Mutations in an antibody Fv directed at a MoaD/ThiS family protein from Eubacteriales

Target sequence: MITVKYIGLYSDLAGITEEKLEIPAEGTTARQLAIELCERFGPEFEHVVFESNRSGWSCAMFINGRAASMKSPIQDGNVITITYQLEGGD

Starting Fv sequences: VH: EVQLVQSGAEVKKPGASVKVSCEASGYFLTNLIINWVRQATGQGPEWMGWMELGSGDTGYAQKFQGRVTLTGDTSISTAYMELSSLRSEDTAVYYCARQWTNKARGIKYGFHLWGRGTLVTVSS VL: DIVMTQSPSILSASVGDRVTITCRASQTIGDNLAWYQQKPAEAPKLLIYKASYLKSGVPSRFSGSGSGTEFTLTISSLQPDDFGIYYCQQYDGDTNNFGQGTKVEIK

Predicted structure:
């Protein structure tokens, strides 16, 4: 089981704030999870998660508090947060 | 990526049944709505029914009620369409298609992902 | 049962033409309408959902309008890749019926 949290607009477009999901025993990737969530929640959610043709993020995804790339592994027990991209802090 | 992989072409005699499979490849979540659509040569698509893979819930087009059975196996993410008492008029390409649905918001969208189709030929 | 009726059945046009296809529902379906394009020997491809929203990756020359019972698909400047058959589909309530199709062919 993983926990997925949706912040602000992402919660509005998903229709929920948080959920627990089963993932494969071998895990998944941040990209694969995002694809599955977009398939679940529809095109408005996808528009704010991915850039055109799923070429990059339009959101930020955090795995246990660390920013994720599309290739980042997701394992059982992880806490995933989907939120706005952050401006670079200097 | 995600895709729908259908079973191969079938040749059947009148009165037989056919069962077409549709594997939802690249998905690990099981709450999928799969629709079935057939299309005879030179004709428009004909919606047959839907099935939700996780729950087993179904809905059928009135024309096919009693002849079509939609089932699934969540352990292999596969939906099945069985059409019984086949006639020559049932010769068509049979498609499975995924419908976007946001259940939490109660919103449905179009069929965004289609299988490549399965030709079923019914001839004596 | 909701019946979807398209017009015209066949449309002859040239590259660059503005093409308009209509779809009428036998009862109100709100905006629960999709448009599809089909090429020979291929599955239908979703162009527009919720009557007017363009699926990602579909060229901006495609647009949809309408609600209730009358709907329109417009191609603002027909391209060679746009020849094919177009279908509307309702997905209001528990059914998902298609129109009979409109063939767009080269003049």

The site centres on a target helix carrying Gln32, Glu36, Glu39, Arg40 and Phe41. In the starting design, CDR-H1 lies against this helix and the nearby Leu21, Ile23 and Pro24, while CDR-H3 covers Glu39, Phe41 to Glu44, and Leu13 to Gly15. Binder residues are always prefixed VH or VL, and unprefixed residues belong to the target. Numbering is sequential along each chain and follows no antibody scheme. None of these binders has been made or assayed; all structures and binding effects are computed.

(1) Mutant VH p.Thr101Pro. Predicted outcome: a large loss of affinity. VH Thr101, in CDR-H3, only grazes Arg40, yet the mutant cannot be placed reliably on the target. With so little direct contact at stake, the likely cause lies in the backbone: proline restricts its angles and removes an amide hydrogen, which may distort the loop. The starting design remains the current lead.

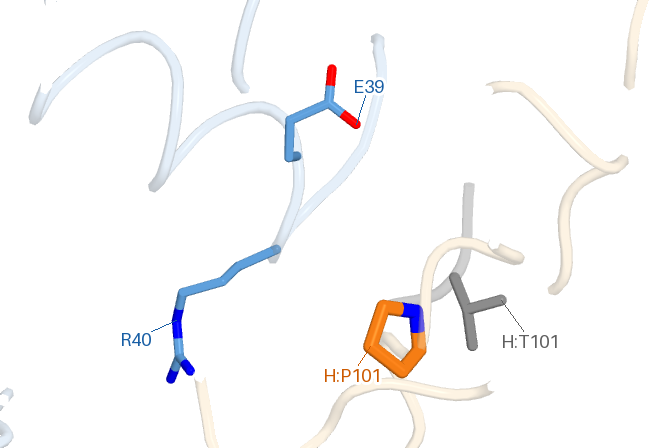
VH p.Thr101Pro, with the old side chain in gray, the new one in orange, and target Glu39 and Arg40 in blue. Each close-up shows one of several predicted models, with close polar atoms joined by dashes; the discussion ignores those that don't recur across predictions.

(2) By the model's reckoning, VH p.Leu29Phe/p.Arg98Asn is a weaker binder than the current lead. In CDR-H1, VH Phe29 keeps the leucine's packing against Leu21, Glu36 and Arg40 and adds Leu37, but loses its backbone hydrogen bond to Glu36. In CDR-H3, VH Arg98 bonds to the Glu39 backbone; VH Asn98 still bonds to that glutamate but offers it no positive charge. Either change could be responsible.

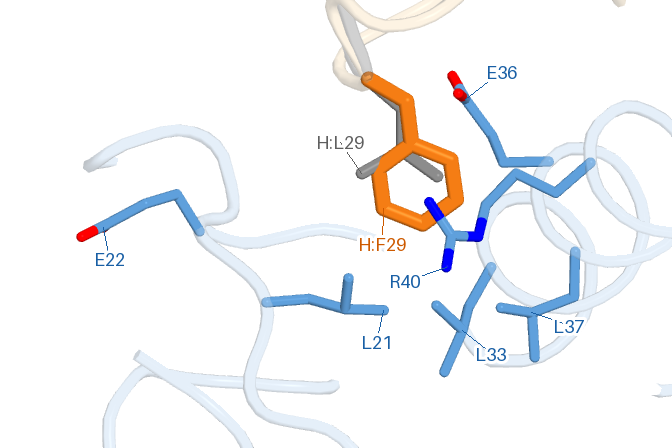
VH p.Leu29Phe among target Leu21, Glu36, Leu37 and Arg40.

(3) Put simply, VH p.Trp100Ile/p.Asn102Leu is predicted to make the Fv hold the target far less tightly. In the lead's CDR-H3, VH Trp100 rests on Glu39, Gly42 and Pro43, and VH Asn102 hydrogen-bonds to the backbone of Leu13, Ala14 and Phe41. The mutant yields no dependable complex. Isoleucine lacks the broad ring and leucine the polar amide, and both losses plausibly contribute.

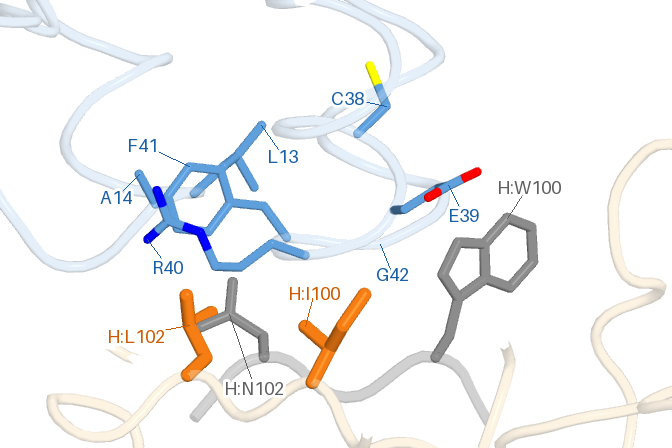
VH p.Trp100Ile/p.Asn102Leu with target Leu13, Ala14, Glu39, Phe41 and Gly42.

(4) There is reason to expect that VH p.Leu29Gln/p.Tyr109Lys makes binding much weaker. VH Leu29 gives Leu21 a nonpolar partner, while VH Tyr109, in CDR-H3, lies across Gly42, Pro43 and Glu44 and hydrogen-bonds to the last. Flexible polar side chains may serve both surfaces poorly, but the mutant's placement is too uncertain to show new contacts.

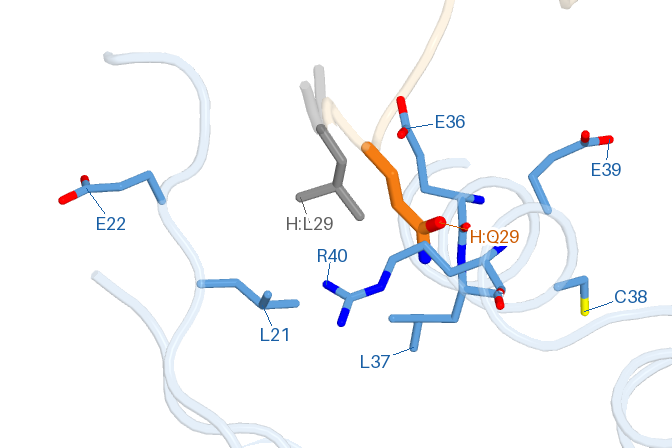
VH p.Leu29Gln, overlaid on the current lead's pose, near target Leu21, Glu36 and Arg40.

(5) Mutant VH p.Arg98Lys/p.Gln99Glu. Predicted outcome: a gain of affinity. VH Lys98 retains the arginine's hydrogen bond to the Glu39 backbone and adds packing and a salt bridge with the same residue. VH position 99 has no persistent target contact before or after. The charge pair is an appealing explanation, although an indirect effect of VH Glu99 on CDR-H3 cannot be excluded. Both mutations are carried forward in the current lead.

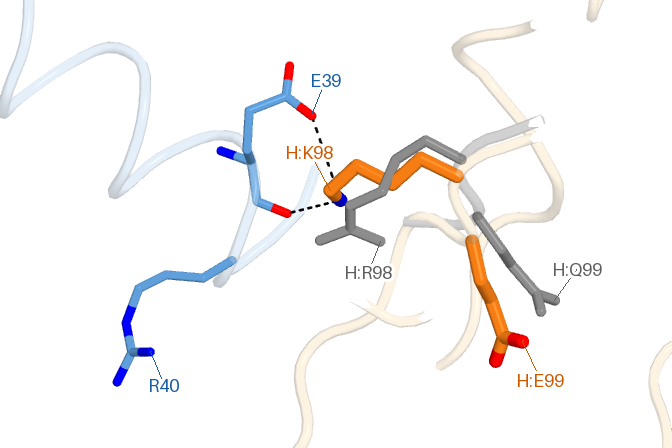
VH p.Arg98Lys/p.Gln99Glu with target Glu39 and Arg40.

(6) As modelled, VH p.Thr101Val is about as good a binder as the current lead. The threonine lightly brushes Glu39 to Gly42, and the valine brushes Glu39 to Phe41. The two side chains have similar branched shapes, so the hydroxyl appears dispensable. The lead is unchanged.

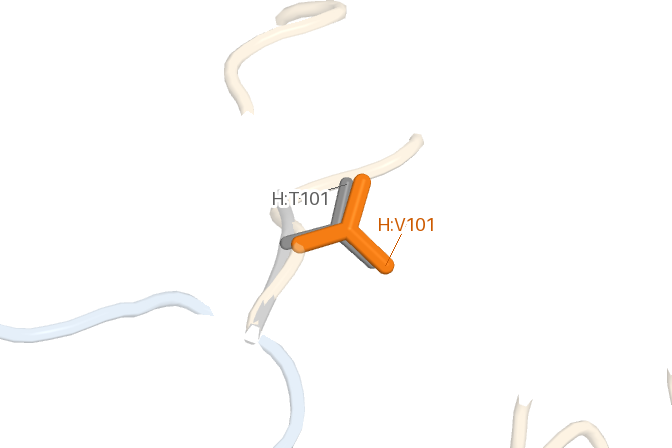
VH p.Thr101Val, with no target residue near enough to draw.

(7) In short, VH p.Asn102Met is predicted to loosen binding greatly. Methionine still packs against Phe41, but the hydrogen bonds to the backbone of Leu13, Ala14 and Phe41 disappear. Elsewhere, VH Asn31 gains packing with Arg40, while VH Tyr27 loses its bond to Glu39 and VH Arg105 its contact with Ala14. The exposed target backbone seems to need a hydrogen-bonding partner that a nonpolar side chain cannot replace.

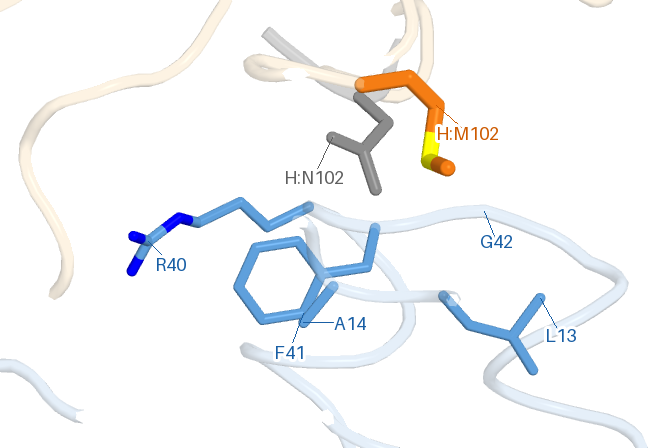
VH p.Asn102Met beside target Leu13, Ala14 and Phe41.

(8) VH p.Gly26Asn/p.Thr101Val is expected to strengthen binding. VH Asn26, in CDR-H1, makes the same backbone hydrogen bond to Gln32 as the glycine, VH Val101 only skims Arg40 and Phe41, and VH Tyr27 loses its bond to Glu39. These contacts do not explain the gain. Because the valine alone changes little in mutant 6, the benefit presumably comes from the asparagine or from the combination. Both mutations join the current lead.

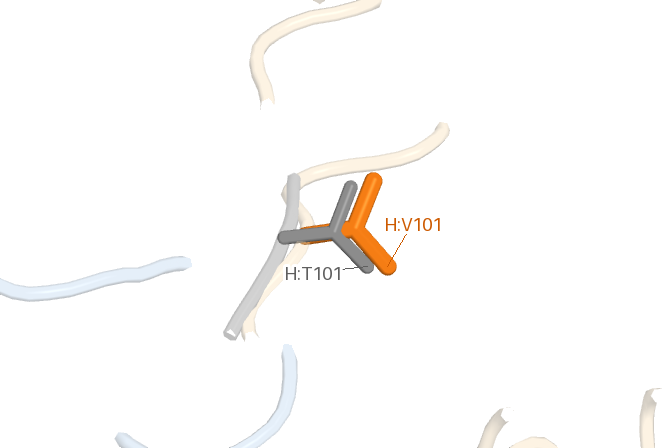
The VH p.Thr101Val mutation of this pair, with no target residue within drawing range.

(9) Mutant VH p.Phe28Leu/p.Val101Pro. Predicted outcome: a large loss of affinity. In CDR-H1, VH Phe28 nestles among Ile23, Pro24, Thr28, Gln32, Leu33 and Glu36, whereas VH Val101 hardly meets the target. No trustworthy binding mode emerges for the mutant. Leucine may underfill the ring's site, but proline is already damaging in mutant 1 and could account for the result.

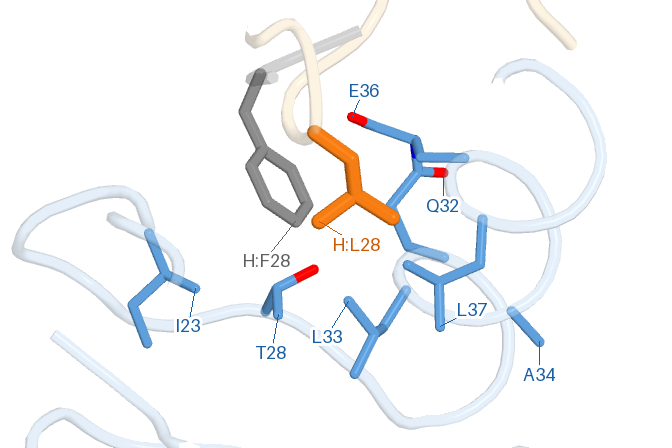
VH p.Phe28Leu, overlaid on the current lead's pose, among target Ile23, Thr28, Gln32, Leu33 and Glu36.

(10) By the model's reckoning, VH p.Asn102Asp is a far weaker binder than the current lead. Aspartate resembles asparagine in shape but cannot donate hydrogen bonds to backbone carbonyls. The bonds to Leu13, Ala14 and Phe41 vanish, and the new negative charge sits near Glu44. VH Trp100 also loses its packing with Glu39, VH Ala104 its contact with Gly15, and VH Arg105 its bond to Leu13. Lost donors and charge repulsion probably act together.

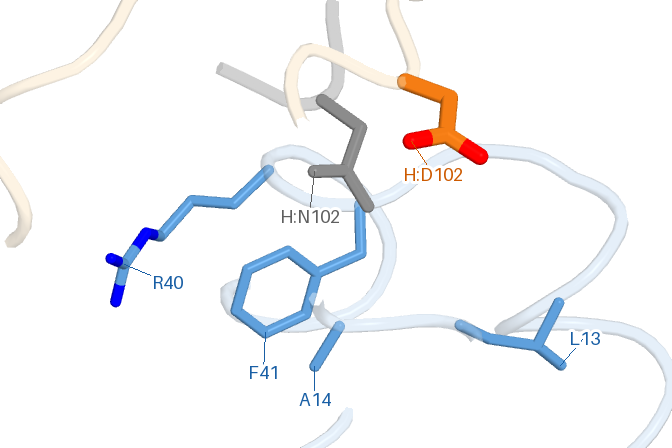
VH p.Asn102Asp with target Leu13, Ala14, Arg40 and Phe41.

(11) Put simply, VH p.Tyr109Asp gives a much looser predicted grip on the target. The tyrosine's packing along Gly42 to Glu44 and its hydrogen bond shrink to a glancing contact with Pro43. VH Trp100 loses a bond that it makes to the Cys38 backbone in the lead, and VH His112 stops packing against Glu39. A short acidic side chain seems ill suited to covering a surface that includes Glu44.

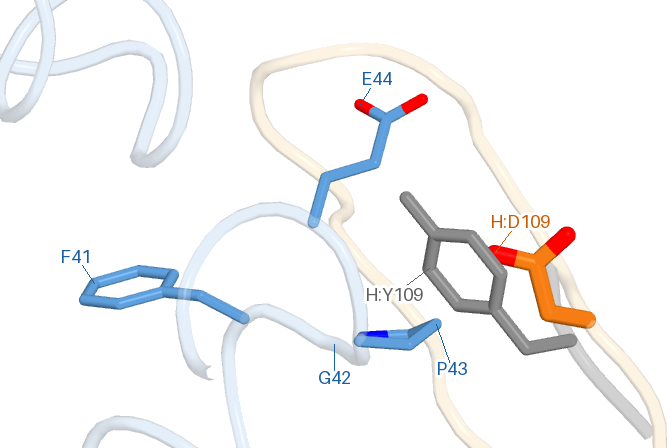
VH p.Tyr109Asp beside target Gly42, Pro43 and Glu44.

(12) There is reason to expect that VH p.Asn31Tyr/p.Tyr109Leu weakens binding greatly. In CDR-H1, VH Tyr31 keeps the asparagine's packing with Arg40 but not its hydrogen bond. VH Leu109 reaches only Pro43, giving up Gly42 and Glu44. VH Tyr27 and VH Trp100 both lose packing with Glu39, and the latter its bond to Cys38. Each mutation removes a polar contact, so their effects cannot be separated.

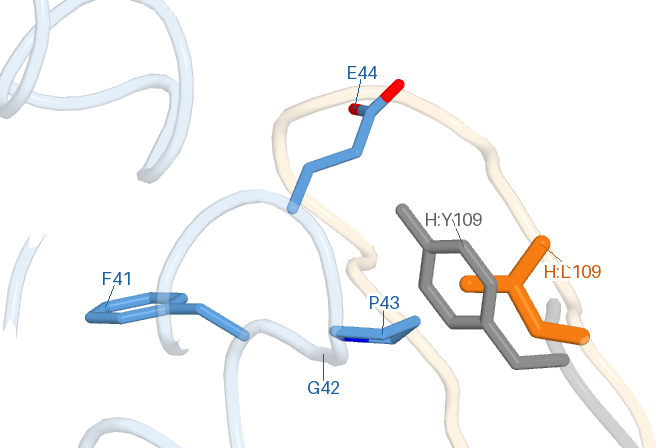
VH p.Tyr109Leu with target Phe41, Gly42, Pro43 and Glu44.

(13) Mutant VH p.Tyr27Phe. Predicted outcome: essentially no change in affinity. Either ring at this CDR-H1 position lies against Glu36 and Glu39, and framework VH Val2 picks up a contact with Ile35. The tyrosine's hydrogen bond to Glu39 is already absent from the lead, which may be why removing the hydroxyl costs so little. The current lead keeps tyrosine.

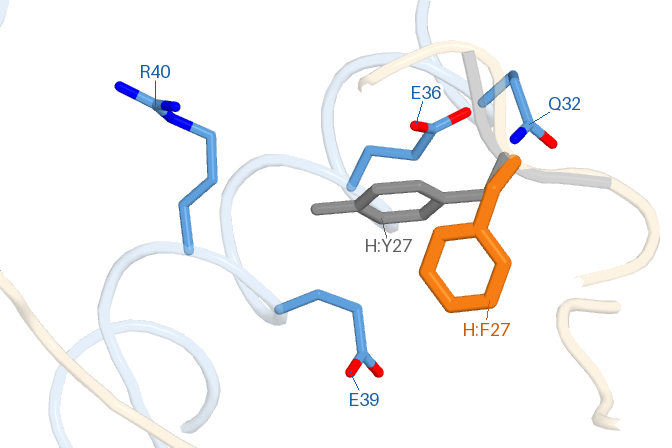
VH p.Tyr27Phe near target Gln32, Glu36, Glu39 and Arg40.

(14) As modelled, VH p.Phe28Tyr/p.Asn102Met binds far more weakly than the current lead. The mutant has no reliable position on the target, so its contacts cannot be read. Tyrosine brings a hydroxyl to the partly nonpolar site around Ile23 and Leu33, but its effect is unknown: methionine, which forfeits the backbone bonds of VH Asn102 in mutant 7, may suffice to explain the loss.

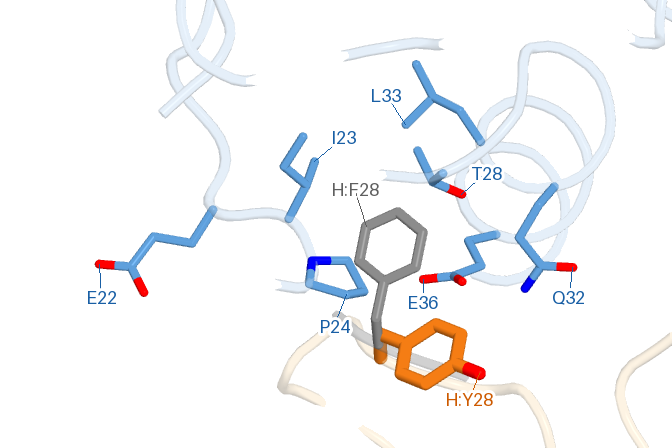
VH p.Phe28Tyr among target Ile23, Pro24, Thr28, Gln32 and Leu33.

(15) In short, VH p.Phe28Thr/p.Lys98Arg is predicted to make the Fv adhere much less tightly. VH Thr28 keeps contact with Pro24 and Glu36 and adds a hydrogen bond to the latter, but abandons target Ile23, Thr28, Gln32 and Leu33. VH Tyr27 also loses its packing. VH Arg98 preserves the salt bridge and packing with Glu39, though not the backbone bond. The missing ring is a plausible cause, but the reversion to arginine may contribute.

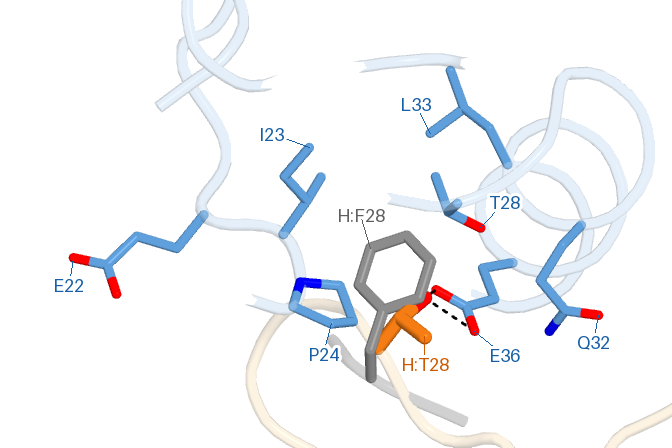
VH p.Phe28Thr with target Ile23, Pro24, Leu33 and Glu36.

(16) VH p.Ala104Pro is expected to make binding stronger. At this CDR-H3 position alanine meets only Gly15, whereas proline also reaches Ile16 and Phe41. The ring probably helps by burying more nonpolar surface, and it may steady the loop as well. The contrast with VH position 101 suggests that proline's effect depends closely on where it sits. This mutant becomes the current lead.

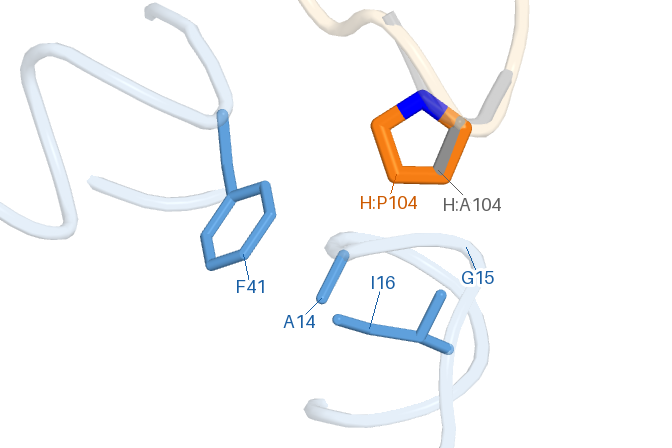
VH p.Ala104Pro beside target Ala14, Gly15, Ile16 and Phe41.

(17) Mutant VH p.Leu29Ile/p.Lys98Asn. Predicted outcome: a large loss of affinity. VH Ile29 maintains the leucine's contacts with Glu36 and Arg40 but no longer reaches Leu21. VH Asn98 hydrogen-bonds to Glu39 without the lysine's salt bridge or packing, and VH Asn31 stops packing against Arg40. As in mutant 2, altered shape and lost charge arrive together, and either may matter.

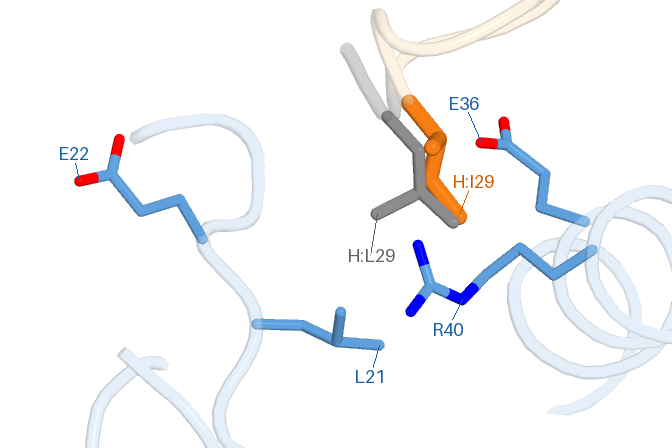
VH p.Leu29Ile near target Leu21, Glu22, Glu36 and Arg40.

(18) By the model's reckoning, VH p.Tyr109Lys is a far weaker binder than the current lead. Lysine forms a salt bridge with Glu44 but surrenders the ring's packing along Gly42 to Glu44. Elsewhere, VH Val2 gains contact with Glu39 and VH Arg105 a bond to the Asp12 backbone. Meanwhile VH Glu1 loses its salt bridge to Arg54, VH Tyr27 its packing with Glu39, and VH Leu29 its packing with Arg40. A complementary charge apparently cannot replace the tyrosine.

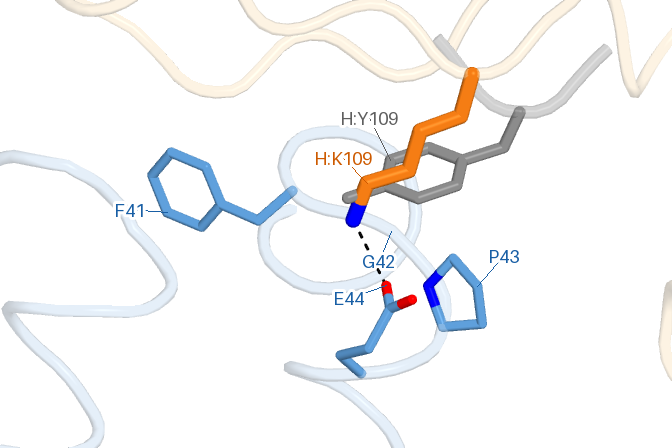
VH p.Tyr109Lys beside target Gly42, Pro43 and Glu44.

The best design overall is mutant 16, VH p.Gly26Asn/p.Arg98Lys/p.Gln99Glu/p.Thr101Val/p.Ala104Pro, with VL unchanged. It is predicted to bind far better than the starting Fv, and its interface is modelled with confidence.

Final Fv sequences: VH: EVQLVQSGAEVKKPGASVKVSCEASNYFLTNLIINWVRQATGQGPEWMGWMELGSGDTGYAQKFQGRVTLTGDTSISTAYMELSSLRSEDTAVYYCAKEWVNKPRGIKYGFHLWGRGTLVTVSS VL: DIVMTQSPSILSASVGDRVTITCRASQTIGDNLAWYQQKPAEAPKLLIYKASYLKSGVPSRFSGSGSGTEFTLTISSLQPDDFGIYYCQQYDGDTNNFGQGTKVEIK

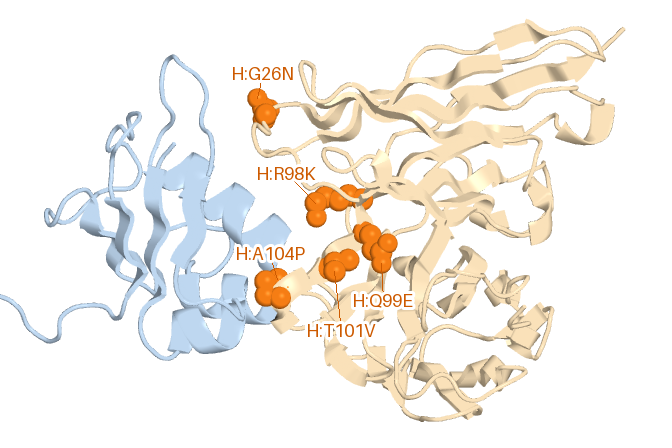
The whole final complex, with the target in pale blue, the Fv in pale orange, and side chains that differ from the start as orange spheres.

The predictions favor an interface carried almost entirely by VH, with VL Tyr49 adding a contact at Pro43. In CDR-H1, they favor keeping VH Phe28 against Ile23 and Leu33, VH Leu29 against Leu21, and VH Asn31 bonded to Arg40, although the evidence for all three comes from double mutants. Tyrosine or phenylalanine serves at VH position 27, and VH Asn26 is favored alongside VH Val101.

In CDR-H3, the clearest preferences are for VH Asn102, a neutral amide that bonds to the target backbone, and VH Tyr109, a ring that covers Pro43 and bonds to Glu44. VH Pro104 adds nonpolar packing with Ile16 and Phe41. VH Lys98, introduced with VH Glu99, pairs with Glu39, and the broad ring of VH Trp100 is retained, though never varied alone. The predictions argue against proline at VH position 101, methionine or aspartate at VH position 102, and trading VH Tyr109 for a side chain of either charge.